Biochemist: The target is a DUF6314 family protein from Labrys, or possibly one domain of it. The site spans several of its β-strands and their adjoining loops, and the binder is a 72-residue miniprotein.

The target sequence is MWLRHAMLPALDGRWSLDRSVDDIASGKPMAAMQGTATFTLGTAGEAIYAEHATLALEGGPAMPATRHYFYRQEEDGLAIFFDEACSQLFHRLILEEGESGLVGADLHLCAPDRYDSRYEFRSDGSFAVVHVVEGPRKSYVSRTSYLR

The binder starts as MKDFTIKLKQKDGKPPVSIKFTKEELEELKKKLSKEELKEFIRQAILIMENGSEELSKEFEKQMKEFDKLLK

Backbone model:
Amino acid sequence: MWLRHAMLPALDGRWSLDRSVDDIASGKPMAAMQGTATFTLGTAGEAIYAEHATLALEGGPAMPATRHYFYRQEEDGLAIFFDEACSQLFHRLILEEGESGLVGADLHLCAPDRYDSRYEFRSDGSFAVVHVVEGPRKSYVSRTSYLR
Amino acid sequence: MKDFTIKLKQKDGKPPVSIKFTKEELEELKKKLSKEELKEFIRQAILIMENGSEELSKEFEKQMKEFDKLLK
Repeated sequence: MWLRHAMLPALDGRWSLDRSVDDIASGKPMAAMQGTATFTLGTAGEAIYAEHATLALEGGPAMPATRHYFYRQEEDGLAIFFDEACSQLFHRLILEEGESGLVGADLHLCAPDRYDSRYEFRSDGSFAVVHVVEGPRKSYVSRTSYLR
Repeated sequence: MKDFTIKLKQKDGKPPVSIKFTKEELEELKKKLSKEELKEFIRQAILIMENGSEELSKEFEKQMKEFDKLLK
């Protein structure tokens, strides 16, 4: 069960990660990723998100890739930051009830790129994230499913 | 040829982006791709992992110059 004011305890721990990246214009696959993501709870309503996955580019090899985000619990959702000091915001999500769980969306502008994102925390205990990314050098949709 | 790691540190506390190629993977890619195709392949991998930072773009170009030396 997801509670918008207490998301981090429910996120804490290890998750199986599956991600697809597709080109927007053609709809063709660009990359796939499989691996793990972990949330490590801190002491003051924060958590460190770490992913360790194998990135397989279309037509190329698989390679290890890692990435981190820093989550903060807010009264009505989550704030997600690039840095541990939580000074560089990626997304701020207000989580609302949908048909099958909690949903939040946010637009992050990092000129010249746009990250139009949707997070769904599903009633079955899984969650998913979609990023629609557009910029001069980027034009793709990233879809990630998290299970445990 | 040795393993090659691109590690892009970002300023102001943004998390690093890291992509590693083993020796075996690099040799396999060189058989399939021209030098320019391989550089573009790596560029796409980084673009998928980064979050649109201009600092990452400058660091990327620097890392690609070092990678270009490795391809010789």

Structural biologist: All the structures and outcomes here are computed, and none has been tested experimentally. Each step alters the binder and is compared with the best design so far.

Biochemist: The first substitution is L47→Y, in the binder's second helix. The starting design has no reliable placement on the target, so the leucine has no defined partners. Does tyrosine improve complementarity?

Structural biologist: Yes, predicted binding improves, and Y47 is carried forward. It hydrogen-bonds to the target's R137, lies against K138 and makes a backbone hydrogen bond to Y140. A ring with a polar tip plausibly suits these long, basic side chains.

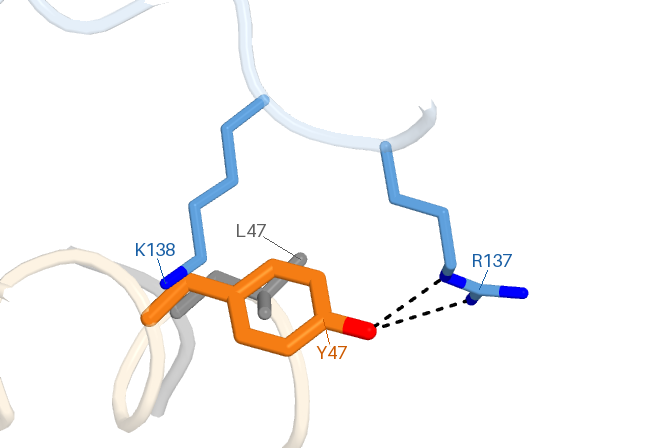
L47→Y near the target's R137 and K138, with the old side chain gray, the new one orange and target residues blue. Here and below, any dashes link polar atoms that lie close in one sampled model; the discussion ignores those that don't recur across predictions.

Biochemist: Loop residue K14 grazes the target's I48 and E84, while A45, in the second helix, grazes L55, L57 and M63. With K14→R and A45→H, which way would binding move?

Structural biologist: Sharply downward, most likely, and the binder can no longer be placed with confidence. Histidine may be too bulky and polar for that hydrophobic patch, though either substitution could be responsible.

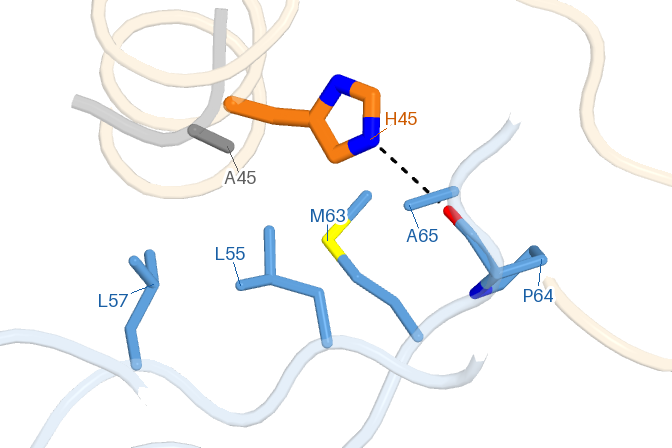
A45→H beside the target's L55, L57, M63, P64 and A65.

Biochemist: What does A45→I do, by that same patch, together with Y47→F, which removes the hydroxyl near the target's R137?

Structural biologist: The pair weakens predicted binding. I45 now nestles against the target's L55, L57 and M63. F47 touches R137 and K138, but the hydrogen bond to R137 disappears, as does the binder's E40 salt bridge to it. Those polar losses may outweigh the added packing.

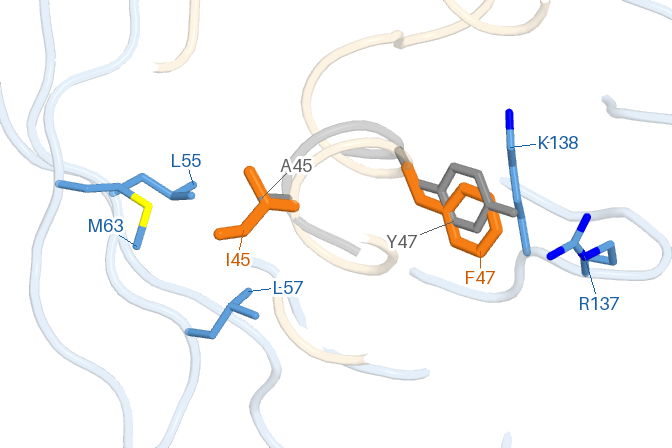
Y47→F and A45→I with the target's L55, L57, M63, R137 and K138.

Biochemist: In the second helix, M49 contacts the target's M33, A65 and R67, with a backbone hydrogen bond to R67, and E50 forms a salt bridge with K138. Can M49→P with E50→A be regarded as beneficial?

Structural biologist: No, the pair is predicted to be very detrimental, leaving no dependable binding mode. Proline may distort the helix, and alanine cannot form the salt bridge, but their effects aren't separated.

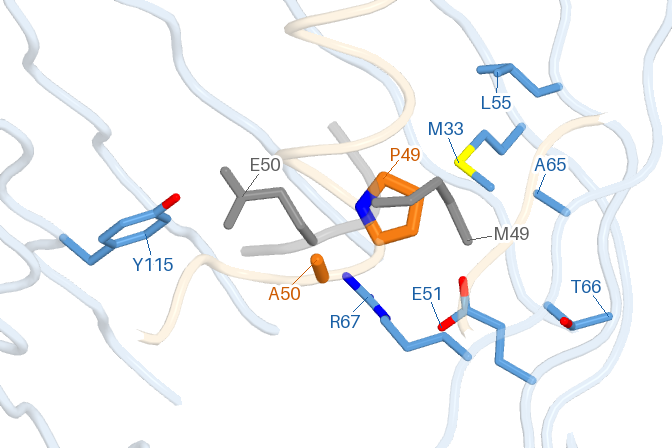
M49→P and E50→A among the target's M33, E51, L55, A65, T66, R67 and Y115.

Biochemist: Q44, in the same helix, only brushes the target's L57. Does Q44→Y improve the fit?

Structural biologist: No, modelled binding worsens. The tyrosine reaches the target's M30 instead, and the contacts don't explain the decline.

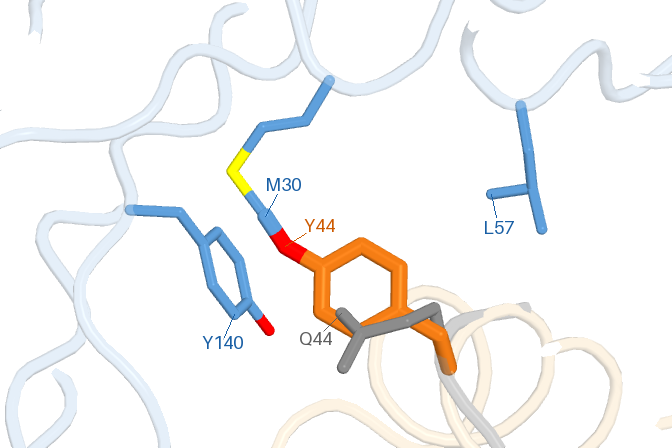
Q44→Y near the target's M30, L57 and Y140.

Biochemist: K20, in the binder's second strand, rests on the target's P64 and pairs with its backbone. Loop residue S53 touches the target's F82. Where would K20→L and S53→N take binding?

Structural biologist: Upward, the prediction says, and both are kept. Their contacts stay the same, while the binder's S18 gains a hydrogen bond to the target's T66. Leucine may be a better nonpolar partner for proline, though N53 could equally deserve the credit.

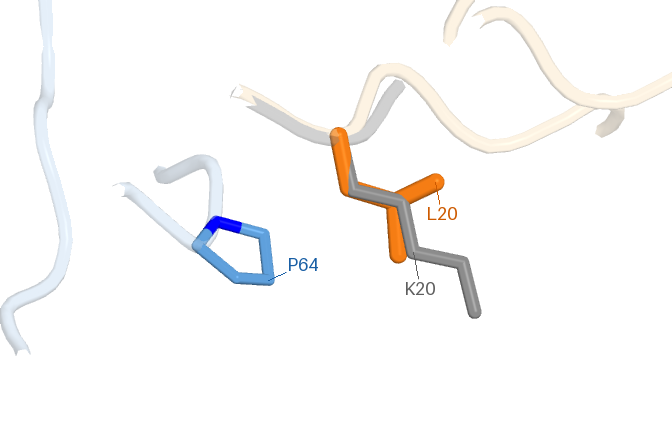
K20→L against the target's P64.

Biochemist: What does M49→I do, where methionine meets the target's M33, A65 and R67?

Structural biologist: It weakens predicted binding. I49 touches M33, L55 and A65, but holds R67 only through its backbone. The binder's P15 and P16 also lose backbone hydrogen bonds to the target's H68, so the cost may lie in how the neighboring strand sits.

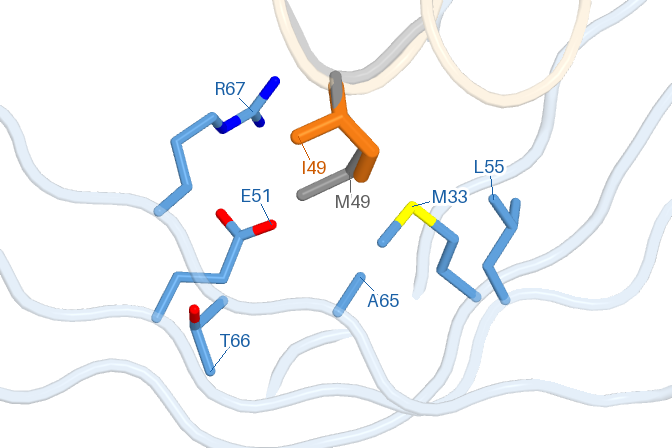
M49→I among the target's M33, E51, L55, A65, T66 and R67.

Biochemist: G52, in the loop after the second helix, makes backbone hydrogen bonds to the target's H108 and Y115. Is G52→A beneficial?

Structural biologist: No, it is strongly detrimental in the prediction, and the binder's position becomes uncertain. Glycine allows backbone angles that other residues resist, and this loop may need them.

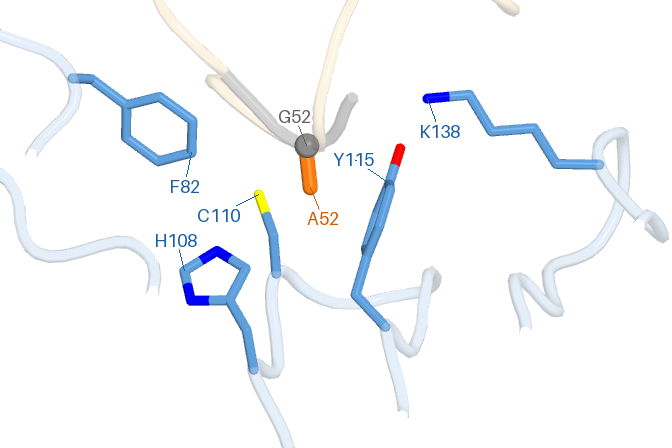
G52→A near the target's F82, H108, C110, Y115 and K138.

Biochemist: E25, in the first helix, leans on the target's P61, and M49 still meets M33, A65 and R67. Does E25→I with M49→V improve complementarity?

Structural biologist: No, computed binding is about unchanged, so neither is adopted. I25 touches both P61 and M63, while V49 retains just the backbone bond to R67. Gains at position 25 and along the strand may offset the lost packing.

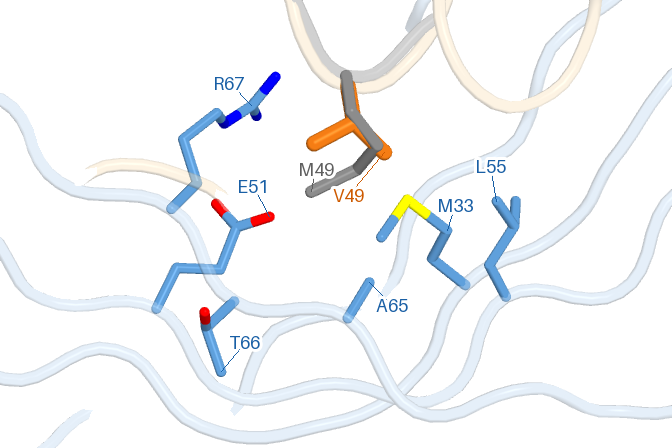
M49→V among the target's M33, E51, L55, A65, T66 and R67.

Biochemist: Strand residue F21 sits against the target's M63. If the best design so far acquires F21→M, which way does binding go?

Structural biologist: Probably nowhere, so F21 stays. Methionine keeps the M63 contact, suggesting that a sizable hydrophobic side chain is enough.

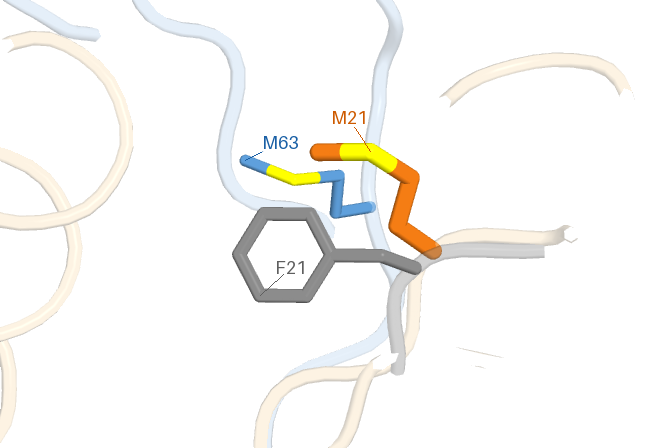
F21→M next to the target's M63.

Biochemist: F41, in the second helix, covers the target's L57, G60 and M63. What does F41→E do?

Structural biologist: It weakens modelled binding. Of those partners, glutamate retains only L57, and its charge is probably unwelcome on this nonpolar surface.

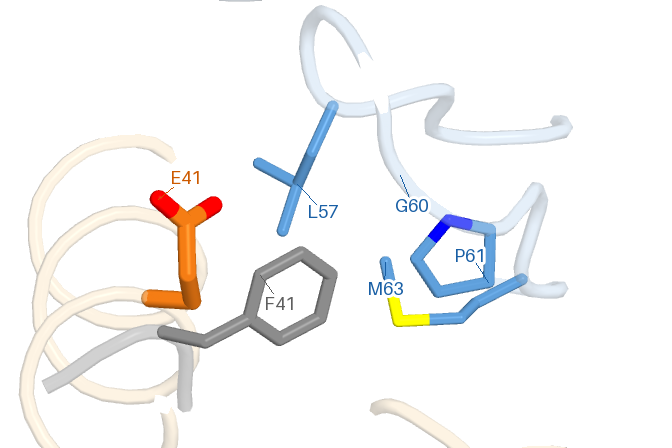
F41→E with the target's L57, G60, P61 and M63.

Biochemist: Loop residue N51 hydrogen-bonds to the target's Y69 and touches F90 and Y115. Is N51→V beneficial alongside F41→V, at the L57 patch?

Structural biologist: No, the pair is predicted to be detrimental, and the binder shifts. V41 meets the target's L57 and P61, and V51 meets F82, F90 and Y115. Hydrogen bonds to Y69 and to the H68 backbone are lost, which the new packing apparently cannot repay.

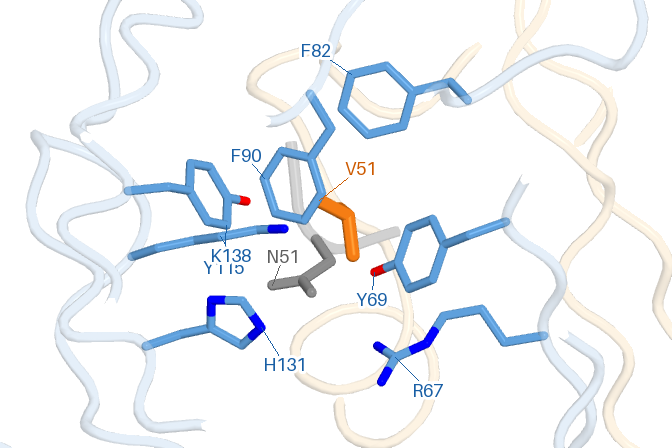
N51→V among the target's R67, Y69, F82, F90, Y115, H131 and K138.

Biochemist: L20 rests on the target's P64 and pairs with its backbone. Does L20→M make a better match?

Structural biologist: No, predicted binding worsens. Methionine preserves both interactions, so the contacts offer no explanation.

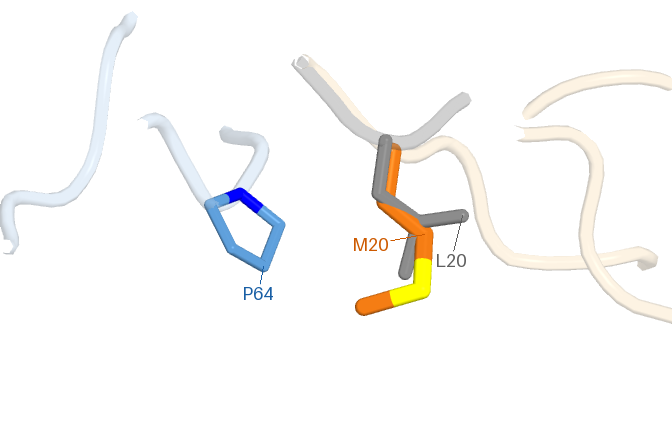
L20→M against the target's P64.

Biochemist: Suppose F41→M, over the target's L57, G60 and M63, comes with N53→I, beside F82. Which way would binding move?

Structural biologist: Far downward, most likely. M41 reaches L57, P61 and M63, and I53 still touches F82. However, the binder's S18 and I48 lose hydrogen bonds to the target's T66 and R67, and its E50 approaches the target's like-charged D113. Either substitution might be unsettling the wider interface.

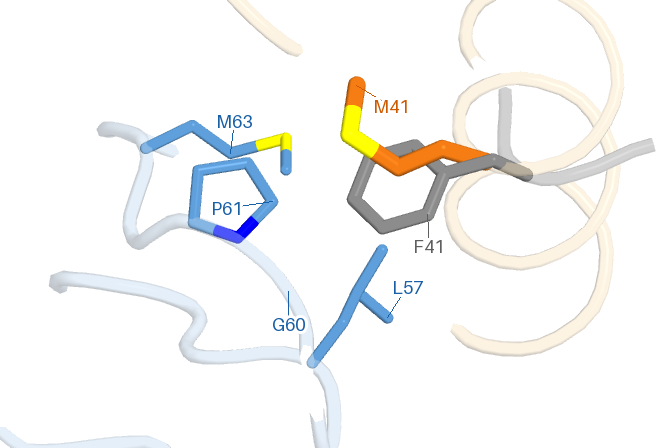
F41→M with the target's L57, G60, P61 and M63.

Biochemist: In the second strand, P16 pairs with the backbone of the target's H68. S18 pairs with that of T66 and also hydrogen-bonds through its side chain. What do P16→R and S18→T do?

Structural biologist: They greatly strengthen predicted binding, and both are carried forward. Those bonds persist, while R16 lies on the target's F70 and forms a salt bridge with E84, as the binder's K14 now does too. Charge pairing probably helps, and both new residues suit a strand better than the old ones.

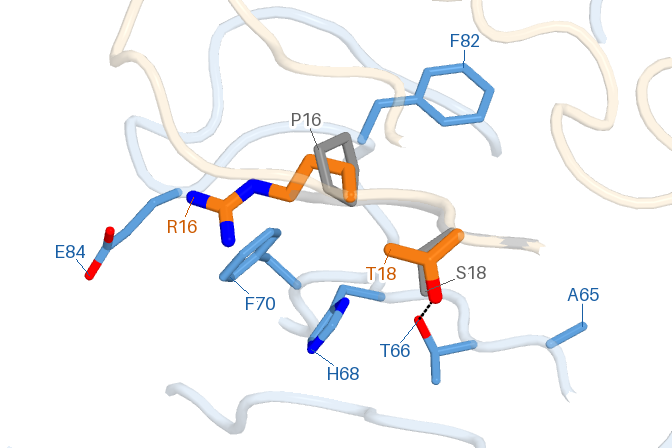
P16→R and S18→T along the target's A65, T66, H68, F70, F82 and E84.

Biochemist: Can F41→H be considered beneficial, where the ring covers the target's L57, G60 and M63?

Structural biologist: No, it is inconsequential in the prediction, and F41 remains. Like glutamate, histidine retains only L57, so the earlier penalty may reflect charge or the missing ring more than lost contacts.

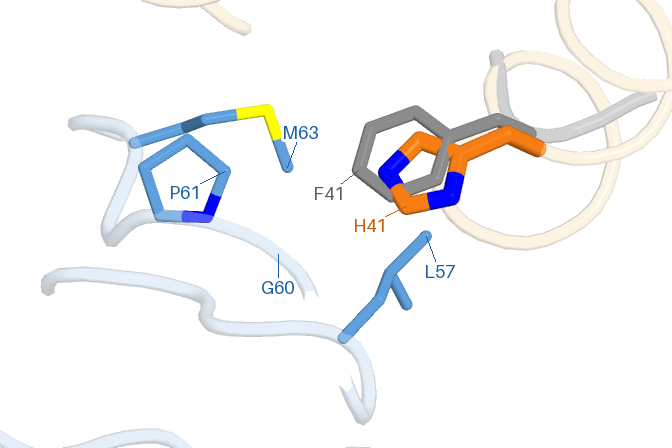
F41→H with the target's L57, G60, P61 and M63.

Biochemist: Does G52→H improve complementarity, where the glycine backbone bonds to the target's H108 and Y115?

Structural biologist: No, computed binding worsens. Histidine touches the target's F82 and C110 and hydrogen-bonds to Q88, but glycine's bonds vanish, along with the binder's R16 contacts to F70 and E84. As with alanine, a side chain seems to disturb this loop.

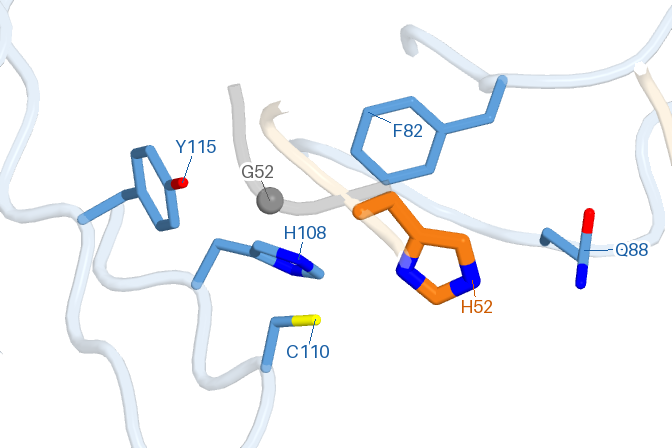
G52→H near the target's F82, Q88, H108, C110 and Y115.

Biochemist: R16 pairs with the target's H68, lies on F70 and bridges to E84. Where would R16→Q send binding?

Structural biologist: Downward, most likely. Glutamine keeps the strand pairing and bonds to the backbone of the target's F82, but the F70 contact goes, and neither it nor K14 bridges to E84. With T18 unchanged, this suggests that arginine's charge and reach matter in their own right.

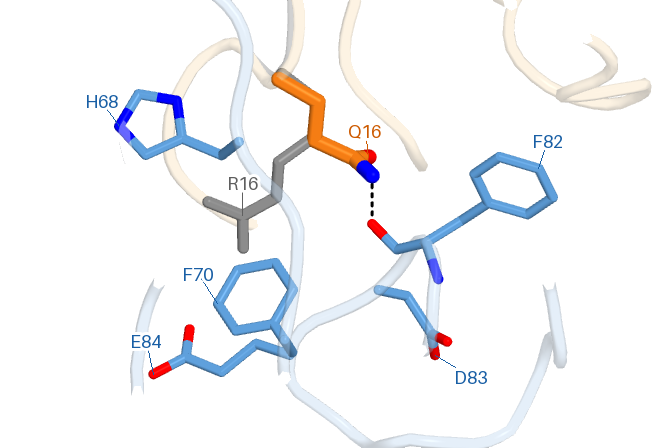
R16→Q beside the target's H68, F70, F82, D83 and E84.

Biochemist: E25 touches the target's P61. Y47 now contacts K138 and makes its backbone bond to Y140, without the earlier bond to R137. What do E25→A and Y47→L do?

Structural biologist: Nothing notable; predicted binding holds steady, and neither is kept. A25 still touches P61, and L47 rests against K138 and Y140, although the binder's E50 loses its salt bridge and N51 a hydrogen bond to the target's H131. Tyrosine may matter less once the strand is well anchored.

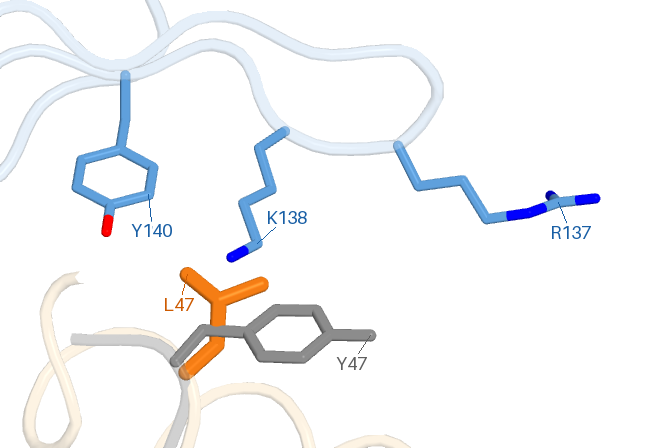
Y47→L near the target's R137, K138 and Y140.

Biochemist: Which design is best overall?

Structural biologist: The one carrying P16→R, S18→T, K20→L, L47→Y and S53→N. It is predicted to bind far better than the start, with a confidently modelled interface.

Its sequence is MKDFTIKLKQKDGKPRVTILFTKEELEELKKKLSKEELKEFIRQAIYIMENGNEELSKEFEKQMKEFDKLLK

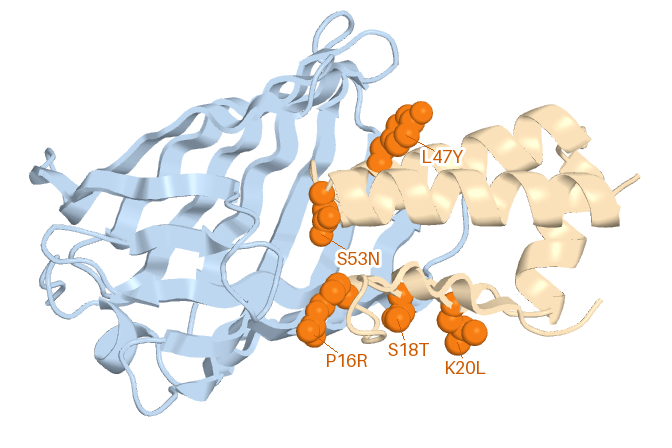
The final complex, with the target pale blue, the binder pale orange and side chains that differ from the start as orange spheres.

Biochemist: What does this target want from a binder?

Structural biologist: The predictions favor a strand whose positions 16, 18 and 20 pair with the target's H68, T66 and P64. They favor arginine at 16 for F70 and E84, a small hydroxyl-bearing residue at 18, and leucine over methionine at 20. Phenylalanine or methionine serves at 21.

In the binder's second helix, they favor an uncharged ring at 41 by the target's L57, and methionine at 49 against M33, A65 and R67. Tyrosine at 47 helps early but looks replaceable later. The following loop does best with glycine at 52, flanked by asparagines, although those are only changed in pairs.

The predictions argue against a negative charge at 41, tyrosine at 44 and alanine or histidine at 52. Less certainly, they disfavor bulk at 45, proline at 49, and trading hydrogen bonds for extra hydrophobic contact.